# Side-chain swaps in a minibinder for a Dyadobacter YcfA family protein

The target was a YcfA family protein from Dyadobacter.

Target sequence: MTQIKKLLAWFHSKPKDLVWRELILILKFYGYEELPPGKTGGSRIKFADHEKRIISLHKPHPTPIVKSYVIDQIITTLKENGKIKND

Starting binder: SELRRFVNLLFEIVVDRVKSREDKRRVRELANDPRFVKKMERRVEKAAESPLTFSQAVKLFMSWTMDEINSQ

Structure prediction before any mutation:
Amino acid sequence: MTQIKKLLAWFHSKPKDLVWRELILILKFYGYEELPPGKTGGSRIKFADHEKRIISLHKPHPTPIVKSYVIDQIITTLKENGKIKND
Amino acid sequence: SELRRFVNLLFEIVVDRVKSREDKRRVRELANDPRFVKKMERRVEKAAESPLTFSQAVKLFMSWTMDEINSQ
């Protein structure tokens, strides 16, 4: 069985062209669904996995480009939550 | 299956990246074509035998999808 997770190692290279919509799709791939905004304060958008673990993000402005440090934080969280293997 | 879920992710990313409304529609049609989906699963599985980055995988998948569209 090929380990598809190796194909997603792209996050470790911190791509400069990842946009918000693509990040949402990647989070959905790892089992996170966006929570309704009515329970959240401010501009934060929250995502929860099956076990109710939360990823809370600011939507990028003015461009949709996701900053590298945000990608780092998400990769760290995905590793902590067992979604990708630690290396 | 995990392979099928990954192929579906790649289709959604390609739809977001192509600019033309017609190209988006054509990609969505291909994503719902079981024969094409099985073909793409085999291609992704073969490509995964070598190390690829996510960006490389997206580019290959988009190239294969656009080749199919342009051959029709």

Every structure and binding verdict here came from computation, not experiment.

## 1. L9Q and L52Y

The first mutant swapped two binder leucines, L9 in helix 1 and L52 in a loop. Their contacts were unknown, because the starting design, our first parent, could not be placed reliably on the target.

The mutant was inferior by the score. It had no dependable pose either, leaving the cause unclear.

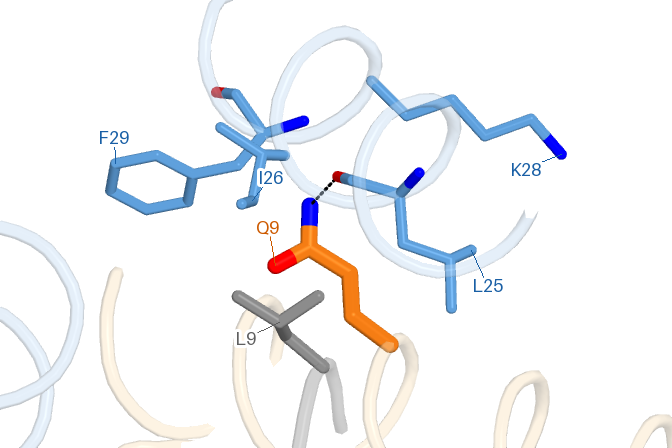
L9Q near target L25, I26, K28 and F29, with the old side chain gray, the new one orange and target residues blue. Each close-up shows one of several predicted models, with close polar atoms joined by dashes; the text follows the consensus of the predictions, so the two can differ.

## 2. R17K and F54M

These swaps kept a positive charge in helix 1 and traded an aromatic ring in helix 4 for a flexible chain. Neither old residue had known partners.

The modelled interaction got weaker, and the still uncertain placement offered no explanation.

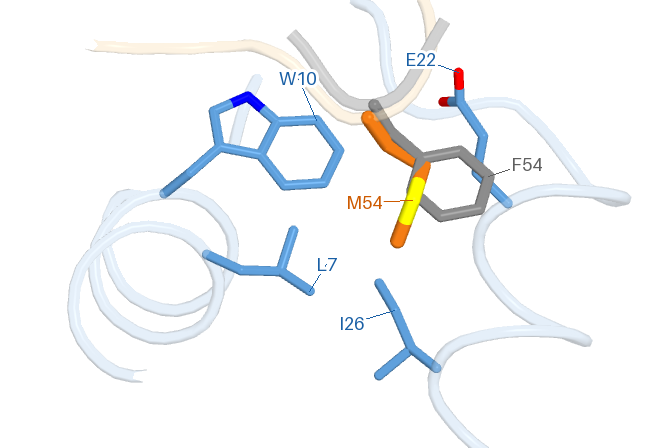
F54M, overlaid near target L7, W10, E22 and I26.

## 3. F6H, R17K and T53L

Here R17K was joined by F6H in helix 1 and T53L in the loop, again with no established contacts to lose.

The score was essentially unchanged. No trustworthy pose emerged, and the starting design remained the parent.

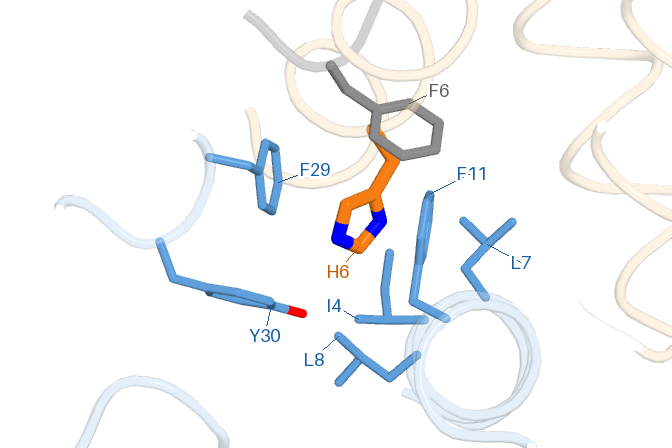
F6H near target I4, L7, L8 and F29.

## 4. F54Y

This swap added just a hydroxyl to the binder's F54, whose partners were still undefined.

The modelled interaction got much stronger, and a confident pose appeared. Y54 packed against target P15 and L18 and hydrogen-bonded to E22, with further bonds involving the backbone at target W10 and S13. The hydroxyl probably helped fix the ring in place by giving it a polar partner. This mutant became the parent.

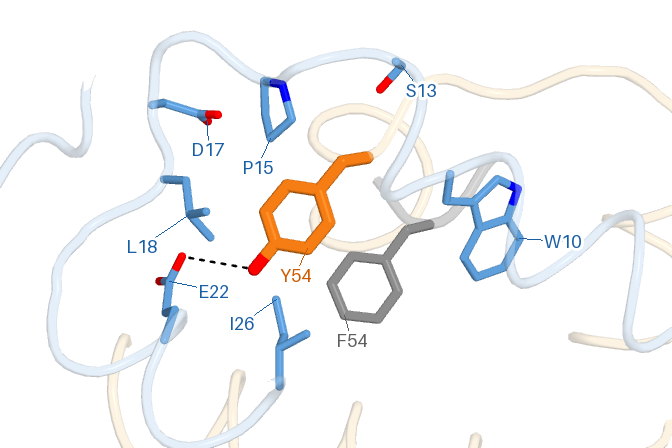
F54Y among target W10, S13, P15, L18 and E22.

## 5. I13F and L52Y

Two binder residues turned aromatic: I13 in helix 1, which rested on target E22, and L52, which lay against target W10.

The pair proved inferior by the score. F13 sat on target R21 and L25 instead, and Y52 exchanged packing for a backbone hydrogen bond to W10. Binder F6 lost target L8 and W10, while binder R17 neared the like-charged target R21. The larger rings may have nudged helix 1 into a poorer fit.

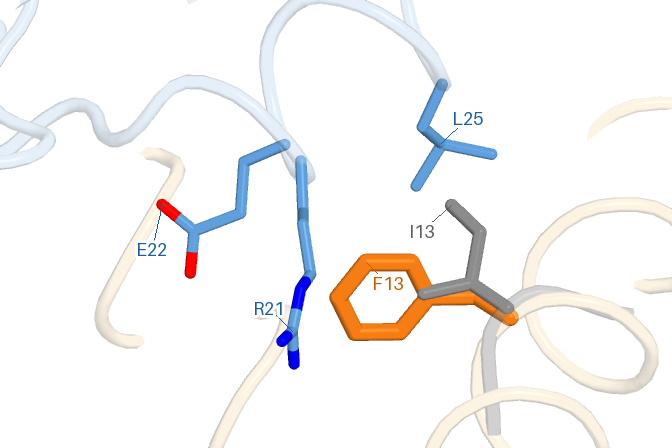
I13F, overlaid beside target R21, E22 and L25.

## 6. E12M

The binder's E12, in helix 1, leaned on target L25. Methionine offered similar length without the charge.

The modelled interaction weakened. M12 still touched L25, so the contacts did not explain the drop.

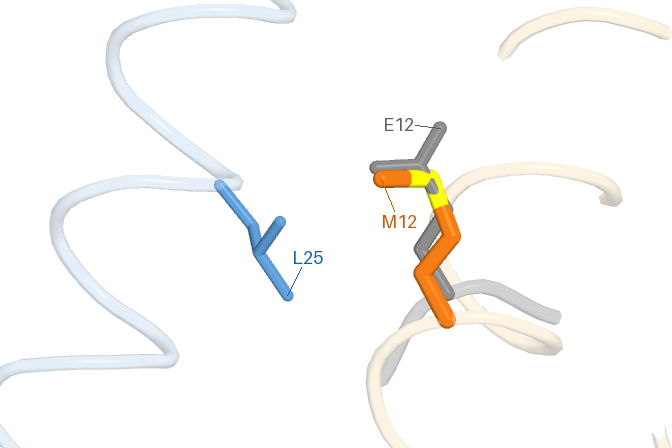
E12M next to target L25.

## 7. E2M, D16V and A57L

In helix 1, E2 touched target I4, while D16 formed a salt bridge with target R21 but sat near the negative E22. A57, in helix 4, packed on target W10. All three were swapped for larger or greasier side chains.

This mutant was superior by the score and took over as parent. M2 reached target L8 and F29, V16 lay against R21 and E22, and L57 met L7. Added hydrophobic contact and relief from charge repulsion plausibly outweighed the lost salt bridge, though no single swap could be credited.

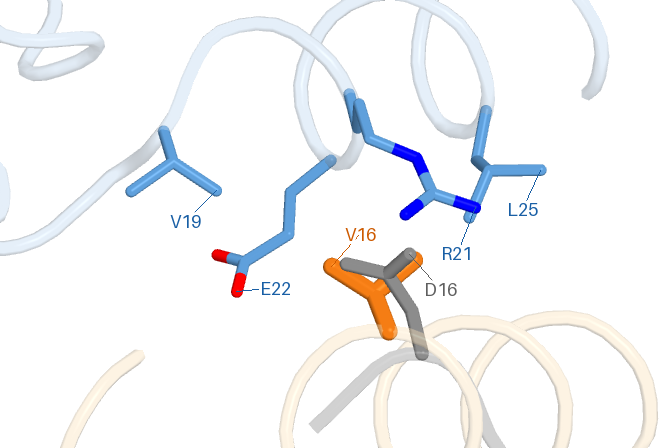
D16V beside target V19, R21, E22 and L25.

## 8. R17S and E45R

The binder's R17 formed salt bridges with target D17 and E22, whereas E45, in helix 3, had no lasting contact.

With both swapped, the modelled interaction became far weaker and the pose uncertain. Serine is too short and uncharged to replace those bridges, making it the likelier culprit, but the charge reversal at 45 may have contributed.

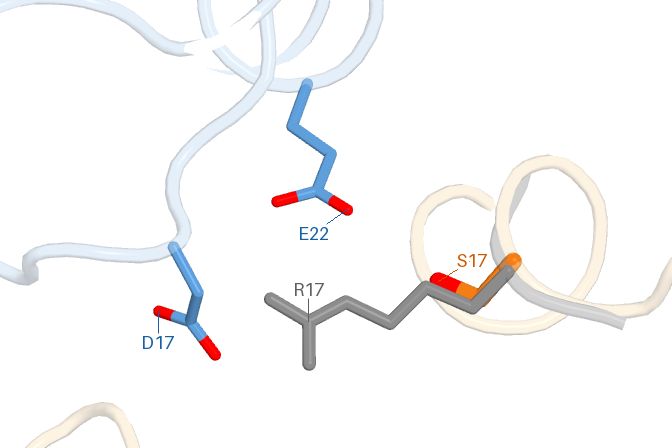
R17S on the parent's pose, near target D17 and E22.

## 9. L9S and E12L

Binder L9 nestled against target L25, I26 and F29, and binder E12 shared L25.

The double mutant was greatly inferior by the score and could no longer be placed with confidence. A small polar serine would probably leave that hydrophobic patch uncovered, although removing E12 had already been costly by itself.

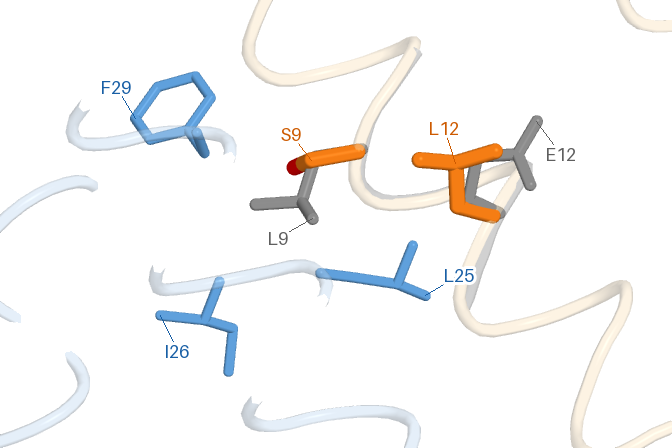
L9S and E12L on the parent's pose, near target L25, I26 and F29.

## 10. Y54I

In the parent, Y54 packed against target W10, P15 and L18 and hydrogen-bonded to E22.

Isoleucine made the modelled interaction much weaker, with no reliable pose left. Since phenylalanine had also fallen short here, hydrophobicity alone seemed insufficient: tyrosine's reach and polar tip probably mattered.

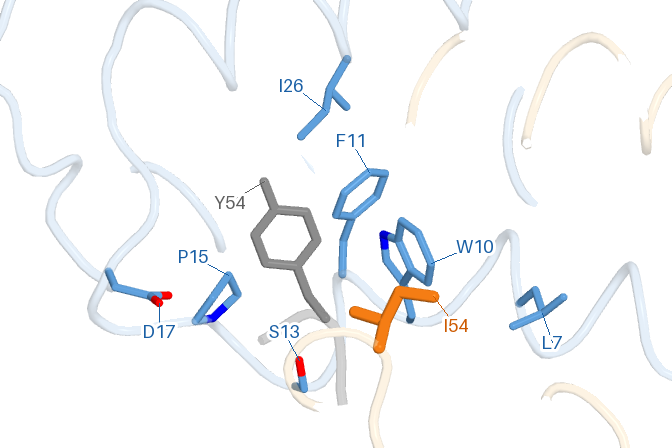
Y54I on the parent's pose, near target L7, W10, S13 and P15.

## 11. V27I and A48P

V27, in the binder's helix 2, had no regular partner on the target. The loop residue A48 touched target Q3 and L7.

The mutant came out superior by the score and became the parent. Neither new residue made a persistent contact, so the reason was uncertain. Proline may have stiffened the loop, and an unfavorable approach between binder K24 and target R21 disappeared.

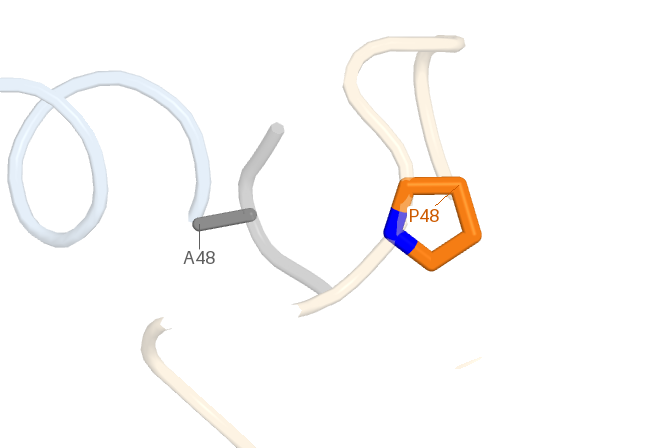
A48P in an overlay, with no target residue close enough to draw.

## 12. E49I, Y54R and L57G

The binder's E49, in the loop, grazed target K6, and L57 by now had no consistent contact. Y54 packed on target W10, P15 and L18 and made hydrogen bonds with S13 and E22.

The modelled interaction weakened sharply, and the pose moved. R54 kept only the backbone bond to S13, I49 found no steady partner, and G57 just brushed W10. Losing the tyrosine probably hurt, and glycine may also have loosened helix 4.

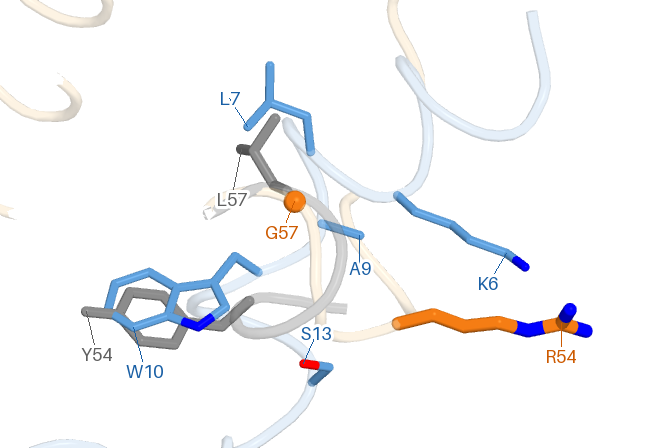
Y54R and L57G, overlaid near target K6, L7, W10 and S13.

## 13. L9F and K39L

At this point binder L9 touched target L25 and F29, while K39, in helix 3, made no sustained contact.

The modelled interaction got stronger, giving a new parent with a shifted pose. F9 spanned target L7, L25, I26 and F29, and binder F6 gained target Q3 and I4, although binder R17 lost its bridge to target D17. The ring likely filled the hydrophobic patch better. L39 stayed off the interface, but an indirect contribution could not be excluded.

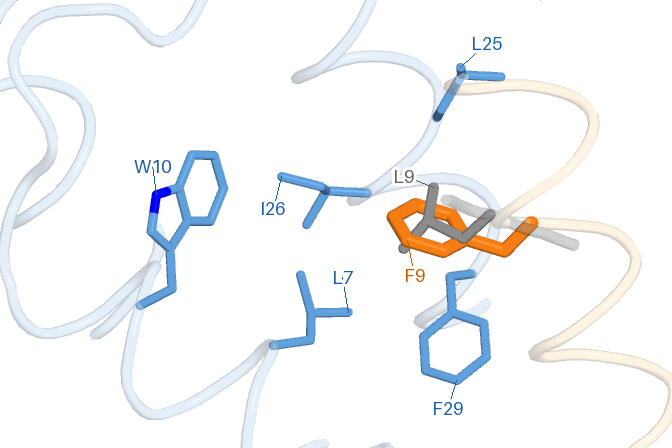
L9F among target L7, W10, L25, I26 and F29.

## 14. F6I, L52E and S55F

The binder's F6 packed against target Q3, I4, L7 and F29. L52 made a backbone hydrogen bond with target K6, and S55, in helix 4, skimmed target W10.

By the score this mutant was far inferior, and its placement became unreliable. Losing the broad ring at 6 was one plausible cause, but new charge at 52 or bulk at 55 could also have interfered.

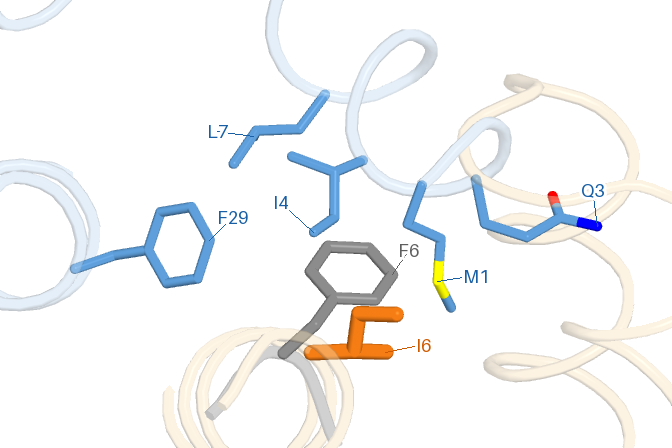
F6I on the parent's pose, near target Q3, I4, L7 and F29.

## 15. I13K and A47T

Binder I13 lay across target E22 and L25, and A47, in the loop, made a backbone hydrogen bond with target Q3.

The modelled interaction got far weaker, and no convincing pose remained. Despite the nearby acid, lysine may have been a poor fit against L25. Threonine's branching could also have disturbed the loop.

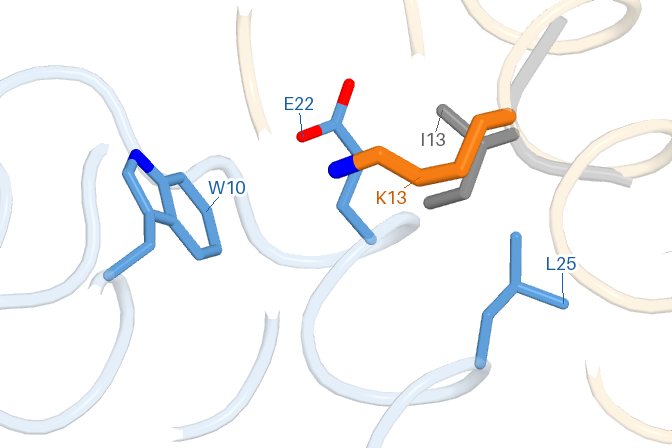
I13K on the parent's pose, near target W10, E22 and L25.

## 16. E49L and S55D

The binder's E49 now packed on and hydrogen-bonded to target T2, and had a backbone bond with K6. S55 only lightly touched target W10.

The result was much inferior by the score, with an altered pose. L49 merely packed on K6, D55 had no stable contact, and binder E12 lost a salt bridge to target K28. Leucine's side chain cannot hydrogen-bond, which may have freed the loop, though S55D could share the blame.

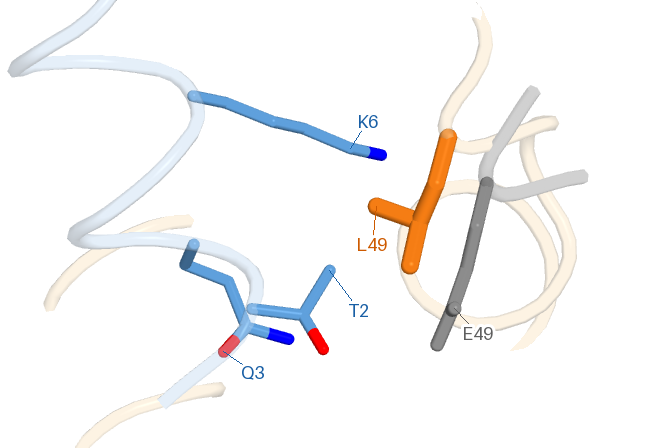
E49L beside target T2, Q3 and K6.

## What this target wants from a binder

Mutant 13 was the best design, far superior to the start by the score and confidently placed. It carried E2M, L9F, D16V, V27I, K39L, A48P, F54Y and A57L.

Final binder: SMLRRFVNFLFEIVVVRVKSREDKRRIRELANDPRFVKLMERRVEKAPESPLTYSQLVKLFMSWTMDEINSQ

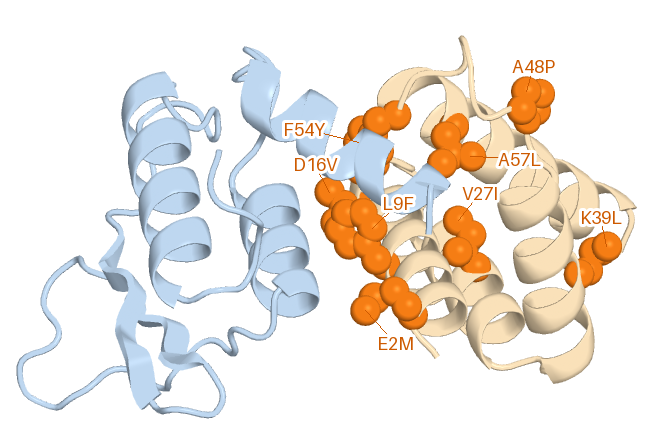
The final complex, with the target pale blue, the binder pale orange and the changed side chains as orange spheres.

The predictions favored a hydrophobic face on helix 1, with F6 and F9 covering the target patch around L7 and F29, and I13 against target L25. Around it, they favored complementary charges: binder E12 with target K28, and binder R17 with target E22. The loop added hydrogen bonds from binder A47, E49 and L52 to target Q3, T2 and K6, respectively.

Tyrosine at binder position 54 was the clearest preference. It finished against target K6, L7 and W10 without its earlier bond to E22, so that bond may not be the whole explanation.

The predictions argued against replacing Y54 or E12. More tentatively, since these swaps came in groups, they disfavored polar residues at binder positions 9 and 13, smaller ones at 6 and 17, and hydrophobic ones at 49.